Scientist: The target is DNA gyrase subunit A from Brevibacterium, or a portion of it: MKTPGKKQPTASDAQQEETNLIGRIALLEALCTGLDRRREVLEVLEAAEDPDIALERLQDKLDLEPEGARAVLDMQLLRLTTTERDKTAAELAEAHVRLRKVRQESME

The starting minibinder is: MSEEEERERRIREGAERAARRAYELMDEDGDESAGRFLKIFLRAVTPYVDTVDEAALFYKVFKEAFRRLRR

Modelled complex:
Amino acid sequence: MKTPGKKQPTASDAQQEETNLIGRIALLEALCTGLDRRREVLEVLEAAEDPDIALERLQDKLDLEPEGARAVLDMQLLRLTTTERDKTAAELAEAHVRLRKVRQESME
Amino acid sequence: MSEEEERERRIREGAERAARRAYELMDEDGDESAGRFLKIFLRAVTPYVDTVDEAALFYKVFKEAFRRLRR
């Protein structure tokens, strides 16, 4: 007797989507933190002699993981506008909504 | 009223209620940190929105309402 076709996503597919969303959320949280504390970010940059020192100090000052601190230092300055700051926070909220849905679908 | 207008109204009302709650929590502690403000927003927004545009509306109203309470 043949088993039915394997049309359902694997556990690996669901775990990958959740992992991607968790990473995206961490990155967006770091960006929101950097945008809010932008004066401190600039102070770190002005005081540091090179980018590696700036990266280390930013991680410590804003309590960021290395990837998040890198994202803050690499972001385009246009993100500082009011509309773009709000969009970043909205994207973070939407990512949380989507993560909730992915987790609920995995439990079914 | 259309279903879209009703959903927008719920979003605005939810955001205003969340802002009053955020003000109470942060004023009690004297805490103005952006991290706490963001965490309260994220906890409050999830039941009301599905899209980035809806989340942006919620956040805009949330910020405006909070600012009015702090003046």
């Amino acid at each position: 007797m043949k088993t039915p076709g394997k049309k359902q996503p694997t556990a690996s597919d669901a775990q990958q989507e959740e992992t991607n969303l968790i990473g995206r959320i961490a990155l967006l949280e770091a960006l929101c933190t950097g945008l809010d504390r932008r004066r401190e970010v600039l102070e770190v940059l002005e005081a540091a002699e090179d980018p590696d020192i700036a990266l280390e100090r930013l991680q410590d000052k804003l309590d960021l993981e290395p990837e998040g601190a890198r994202a803050v230092l690499d972001m385009q300055l246009l993100r500082l506008t009011t509309t773009e700051r709000d969009k970043t926070a909205a994207e973070l909220a939407e990512a949380h909504v989507r993560l909730r849905k992915v987790r609920q679908e995995s439990m079914e | 009223m259309s279903e879209e207008e009703e959903r927008e109204r719920r979003i605005r009302e939810g955001a205003e209620r969340a802002a009053r709650r955020a003000y109470e929590l942060m004023d009690e502690d004297g805490d103005e940190s952006a991290g706490r403000f963001l965490k309260i927003f994220l906890r409050a927004v999830t039941p009301y929105v599905d899209t980035v545009d809806e989340a942006a509306l919620f956040y805009k109203v949330f910020k405006e309402a909070f600012r009015r309470l702090r003046r």

How does it sit on the target?

Colleague: Its second and third helices lie against a mostly helical surface. Binder Phe41, Leu42, Thr46, Val52, Ala55 and Tyr59 cover the target from Asp86 to Arg100, including Ala89, Ala90 and Ala93. At either end, binder Asp50 and Lys63 form salt bridges with target Lys101 and Asp86. Binder Ala34 and Leu38 touch a second stretch of the target, at Asp36 and Cys32. All structures and outcomes here come from computation, and none from experiment.

Scientist: True or false: the Leu38Arg mutant and the starting design are predicted to bind about equally.

Colleague: False; the mutant is predicted to bind better and becomes the running best. Leucine, in helix 2, only rests against target Cys32. Arginine keeps that contact, adds salt bridges to target Glu29 and Asp36, and hydrogen bonds to Thr33. A long, positive side chain seems well matched to this acidic patch.

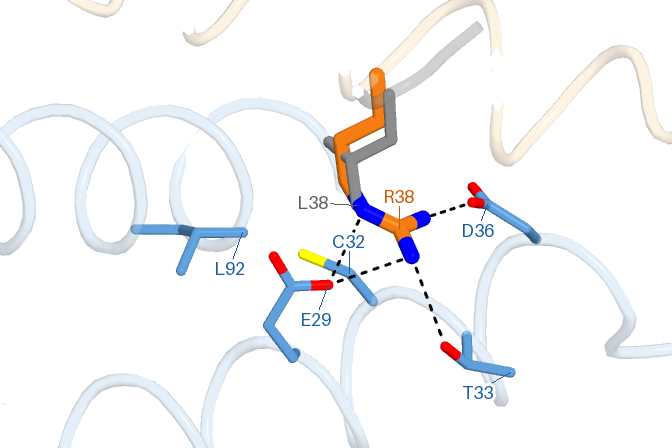
Leu38Arg, with the old side chain gray, the new one orange, and target Glu29, Cys32, Thr33 and Asp36 blue. Only one of the repeated predictions is pictured each time, with dashes for its possible hydrogen bonds; some don't hold up in repeat predictions, and the text doesn't count them.

Scientist: Is Leu42Lys expected to increase affinity?

Colleague: No, a large decrease is expected. Leu42, in helix 2, nestles against target Leu92, Ala93 and His96, and the mutant has no reliable placement. Burying a charge in that largely nonpolar spot is probably costly.

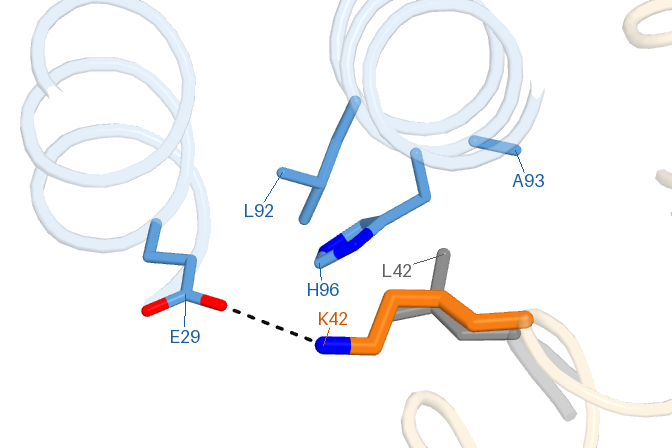
Leu42Lys beside target Leu92, Ala93 and His96.

Scientist: Compare Ala55Val/Lys63Tyr with the running best: which is predicted to bind more tightly?

Colleague: The running best, by far. In helix 3, Ala55 touches target Ala90 and Lys63 pairs with target Asp86. The mutant's position is uncertain. Crowding at 55 or a lost charge pair at 63 could be responsible, but the two can't be separated.

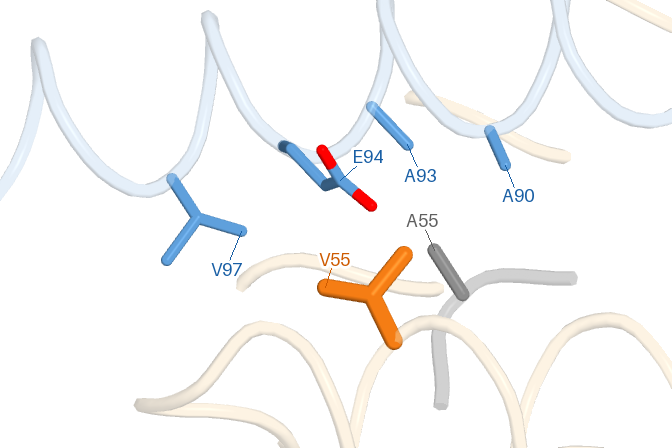
Ala55Val beside target Ala90, Ala93 and Glu94.

Scientist: Before I put Arg38Lys/Phe41Lys on the order sheet, is it predicted to hurt binding?

Colleague: Yes, badly. It replaces both the arginine at the acidic patch and the helix 2 ring covering target Ala89 and Ala93, and no dependable complex emerges. A charge may suit those alanines poorly, so this doesn't tell us whether lysine alone would serve at 38.

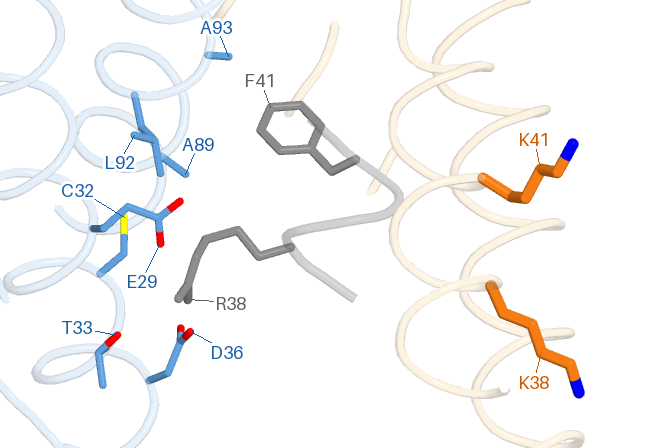
Arg38Lys/Phe41Lys laid onto the earlier design's pose, near target Glu29, Asp36, Ala89 and Ala93.

Scientist: Suppose I claim that Phe41Tyr and the running best bind about equally in the predictions. True or false?

Colleague: False; the mutant is predicted to bind worse. Both rings contact target Ala89 and Ala93, so the contacts don't explain it. Perhaps the added hydroxyl gives up water without finding a partner.

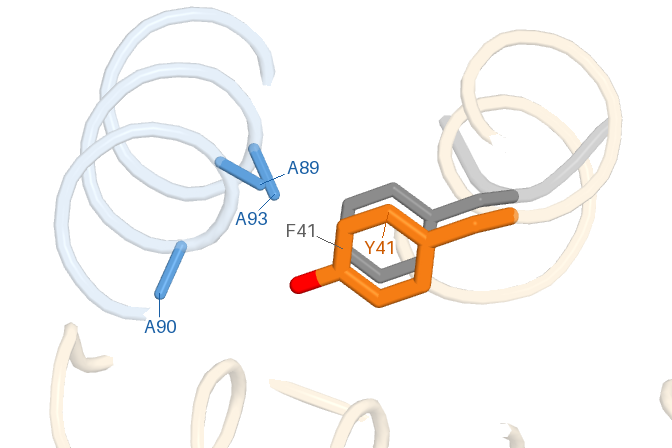
Phe41Tyr beside target Ala89, Ala90 and Ala93.

Scientist: Should we expect higher affinity from Arg38Ile?

Colleague: No, expect much lower affinity. The mutant can't be placed with confidence. Isoleucine cannot supply arginine's salt bridges to target Glu29 and Asp36 or its hydrogen bond to Thr33, which likely contributes.

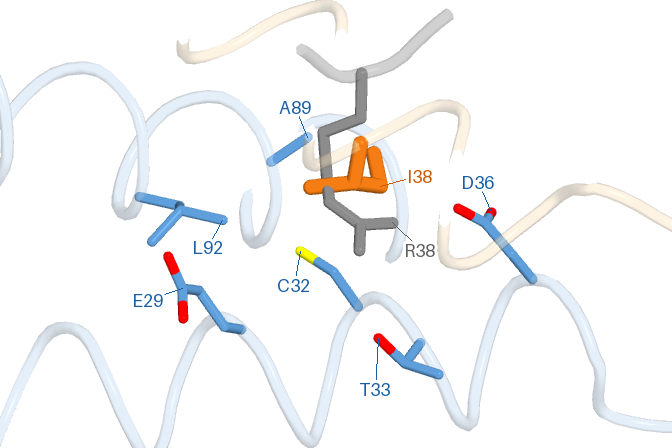
Arg38Ile beside target Glu29, Cys32, Thr33 and Asp36.

Scientist: Which is modelled as the tighter binder, Leu42Tyr or the running best?

Colleague: The running best, by a wide margin. How the mutant docks is unresolved, but tyrosine may be too bulky or polar for leucine's place against target Leu92, Ala93 and His96. Together with the lysine result, that suggests a need for a moderately sized nonpolar side chain.

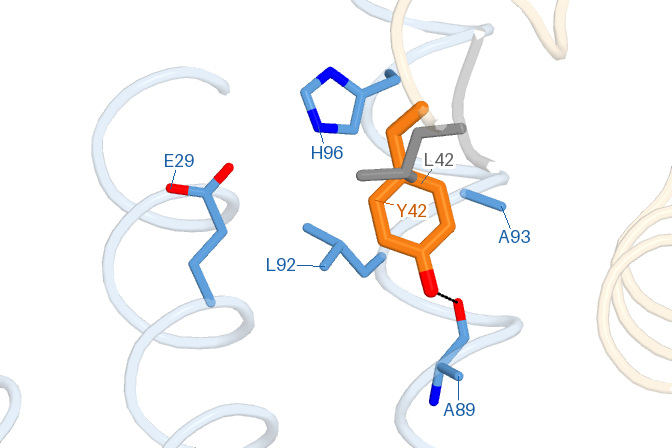
Leu42Tyr beside target Leu92, Ala93 and His96.

Scientist: If I order Tyr59Val, should I expect binding to suffer?

Colleague: Yes, predicted binding falls sharply. Tyr59 extends from helix 3 across target Asp86 and Ala89, and with valine there is no convincing bound arrangement. Valine is probably too short to cover that surface.

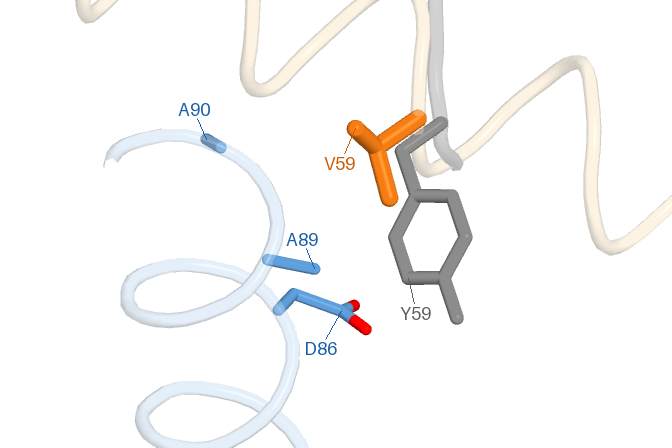
Tyr59Val beside target Asp86, Ala89 and Ala90.

Scientist: True or false: Ala55Glu leaves predicted binding about where it is.

Colleague: False; it is predicted to be far worse. Alanine's methyl group meets target Ala90, whereas the mutant has no trustworthy fit. Glutamate plausibly brings too much bulk, as well as a charge, to a place where the helices come close.

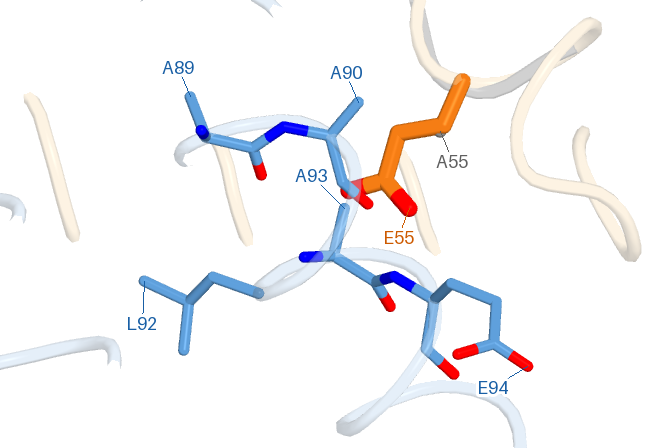
Ala55Glu laid onto the earlier design's pose, near target Ala90, Ala93 and Glu94.

Scientist: Is Ala34His/Thr46Val expected to raise affinity?

Colleague: Yes, an increase is expected, and both mutations join Arg38 in the running best. Loop position 34 still touches target Asp36, helix 2 position 46 still touches target Val97, and binder Val52 gains a contact with target Glu91. Swapping threonine's hydroxyl for a methyl may suit the nonpolar Val97, but neither mutation can be credited alone.

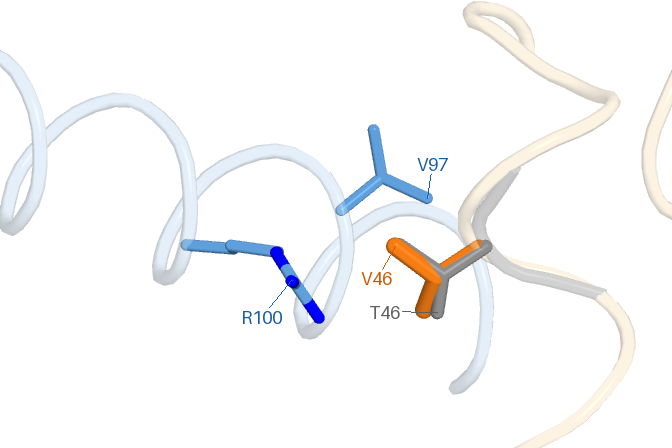
Thr46Val beside target Val97 and Arg100.

Scientist: Between Arg38Tyr and the new running best, which has the stronger predicted binding?

Colleague: The running best, by a long way. Tyrosine lies against target Cys32 and Ala89 but gives up the polar links to Glu29, Thr33 and Asp36. Binder Val52 also loses touch with target Ala90 and Glu91. Ring packing seems a poor substitute for charge pairing here.

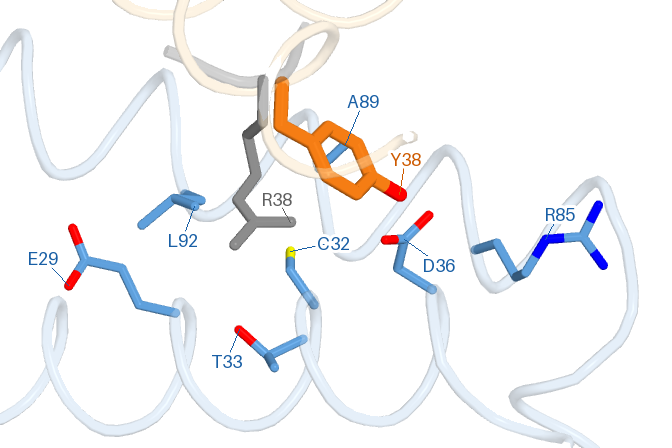
Arg38Tyr beside target Glu29, Cys32, Asp36 and Ala89.

Scientist: Before Phe41His/Lys63Arg goes on the order sheet, does it hurt computed binding?

Colleague: Yes, severely, and the model gives no clear docking. Histidine is smaller and more polar than the phenylalanine over target Ala89 and Ala93, while arginine could in principle still pair with target Asp86. That makes position 41 the likelier cause, though neither mutation is isolated.

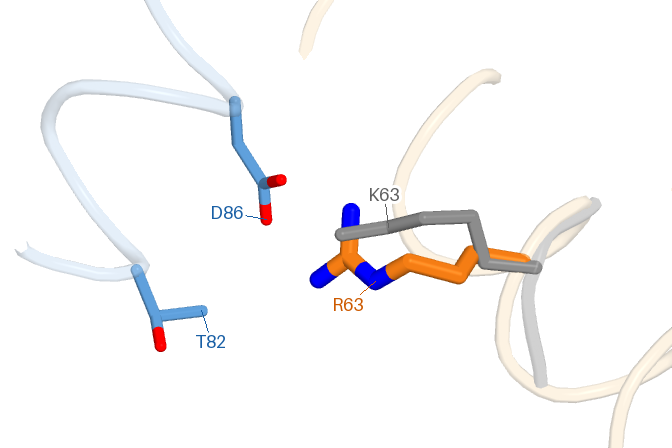
Lys63Arg laid onto the earlier design's pose, near target Thr82 and Asp86.

Scientist: My claim is that His34Pro/Ala65Ser and the running best are predicted to bind about equally. True or false?

Colleague: True, and neither mutation is carried forward. Proline touches target Asp36 as histidine does, and position 65 in helix 3 makes no lasting target contact with either side chain. Histidine therefore seems dispensable in the binder's loop.

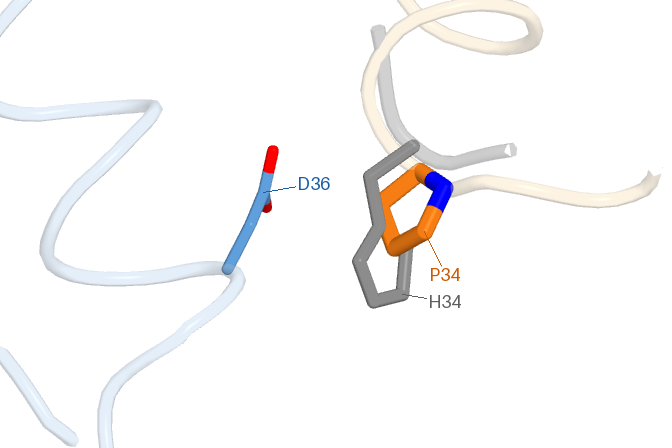
His34Pro beside target Asp36.

Scientist: Is a gain in affinity expected from Ala56Leu?

Colleague: Yes, a gain is expected, and this mutant becomes the running best. Alanine, in helix 3, only grazes target Ala90. Leucine reaches both Ala90 and Asp86 on the target, apparently filling space that the methyl group leaves empty.

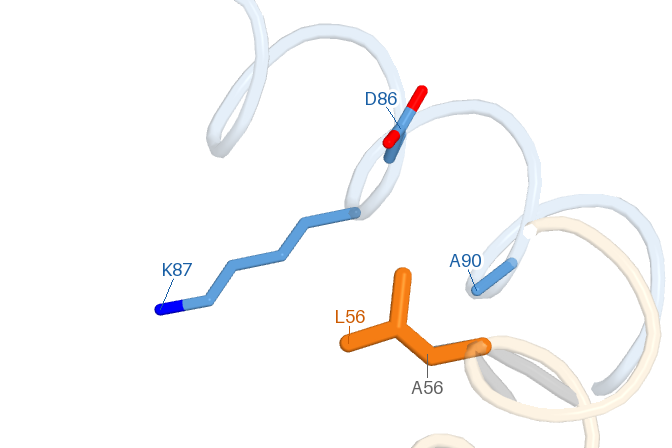
Ala56Leu beside target Asp86, Lys87 and Ala90.

Scientist: Set Arg38Glu against the running best: which is predicted to hold the target more tightly?

Colleague: The running best, by a large margin. The salt bridge to target Asp36 gives way to two negative charges close together, which presumably repel. Binder Phe41 also loses target Ala89, and binder Val52 loses target Glu91, so the disturbance seems to spread along the interface.

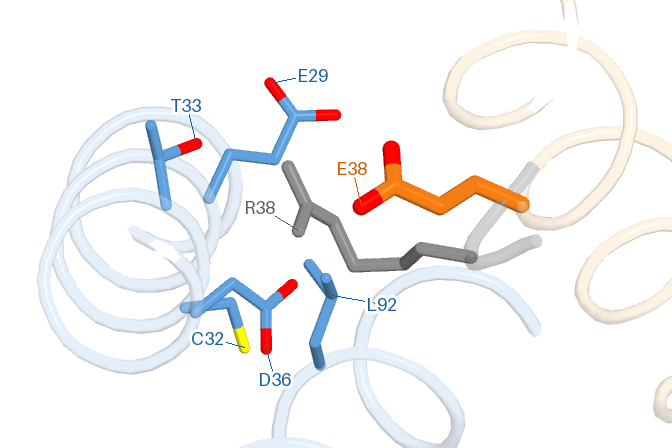
Arg38Glu beside target Glu29, Cys32, Thr33 and Asp36.

Scientist: Before I order Ala55Leu, is it expected to weaken binding?

Colleague: Yes, greatly. Alanine fits against target Ala90, but the leucine mutant has no well-defined position. Since nonpolar leucine and charged glutamate both fare so poorly, size is the likely shared problem.

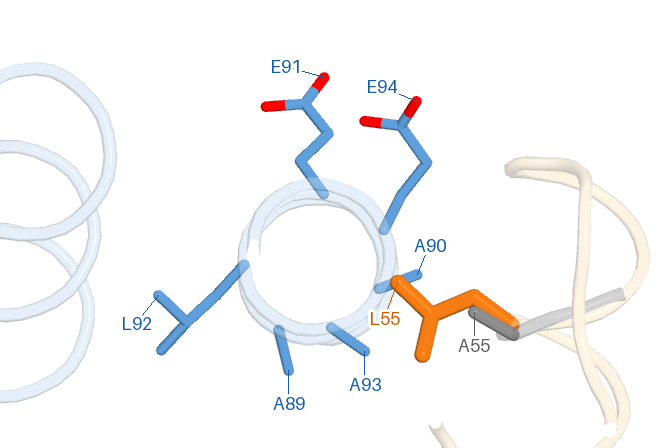
Ala55Leu laid onto the earlier design's pose, near target Ala89, Ala90 and Ala93.

Scientist: True or false: Val52Gln roughly matches the running best in predicted binding.

Colleague: True, and the running best keeps valine. In helix 3, valine contacts target Ala90, Glu91 and Glu94, while glutamine retains just the glutamates. This partly polar surface appears to accept either side chain.

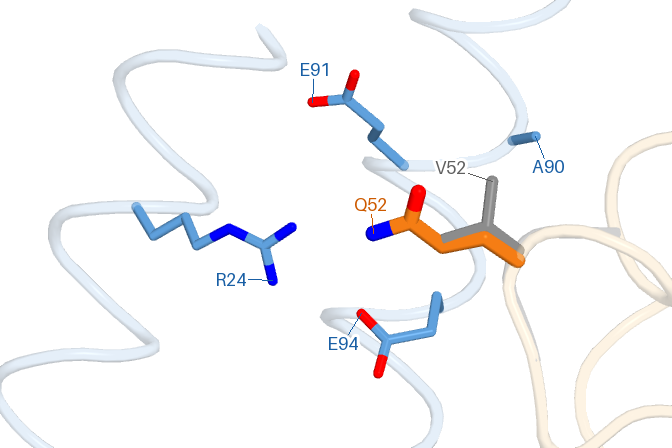
Val52Gln beside target Ala90, Glu91 and Glu94.

Scientist: Which design is best overall?

Colleague: The one carrying Ala34His/Leu38Arg/Thr46Val/Ala56Leu. It is predicted to bind far better than the start, with a confidently modelled interface: MSEEEERERRIREGAERAARRAYELMDEDGDESHGRFRKIFLRAVVPYVDTVDEALLFYKVFKEAFRRLRR

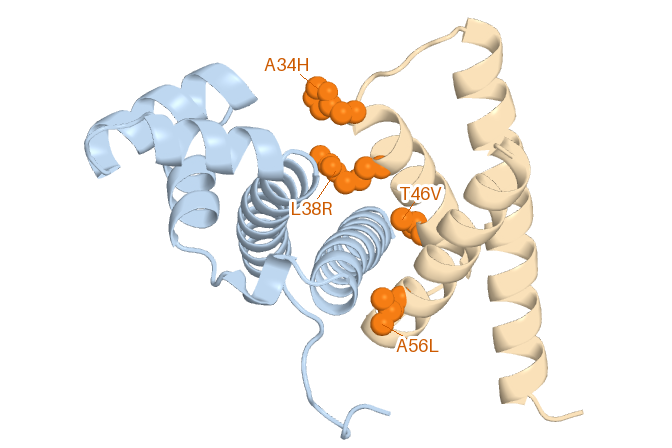
The whole final complex, with the target pale blue, the binder pale orange, and side chains that differ from the start as orange spheres.

Scientist: So what does this target want from a binder?

Colleague: The predictions favor a closely fitted nonpolar center flanked by complementary charges. Arginine is preferred at binder position 38, facing the acidic patch around target Asp36. Binder Asp50 and Lys63 keep their salt bridges to target Lys101 and Asp86, though neither is tested alone.

In the center, they favor binder Phe41 and Leu42 over the target's alanine-rich helix, tiny Ala55 against target Ala90, a larger nonpolar leucine at 56, and the broad ring of Tyr59. Binder Val45 and Val46 extend that surface, with the support for Val46 coming only alongside His34. Positions 34 and 52 look more tolerant.

They argue against nonpolar, aromatic or acidic replacements for Arg38, more polar side chains at 41 or 42, a short one at 59, and extra bulk at 55. Neighboring positions need separate judgments: leucine improves predicted binding at 56, where there seems to be room, and sharply reduces it at 55, where alanine already meets the target.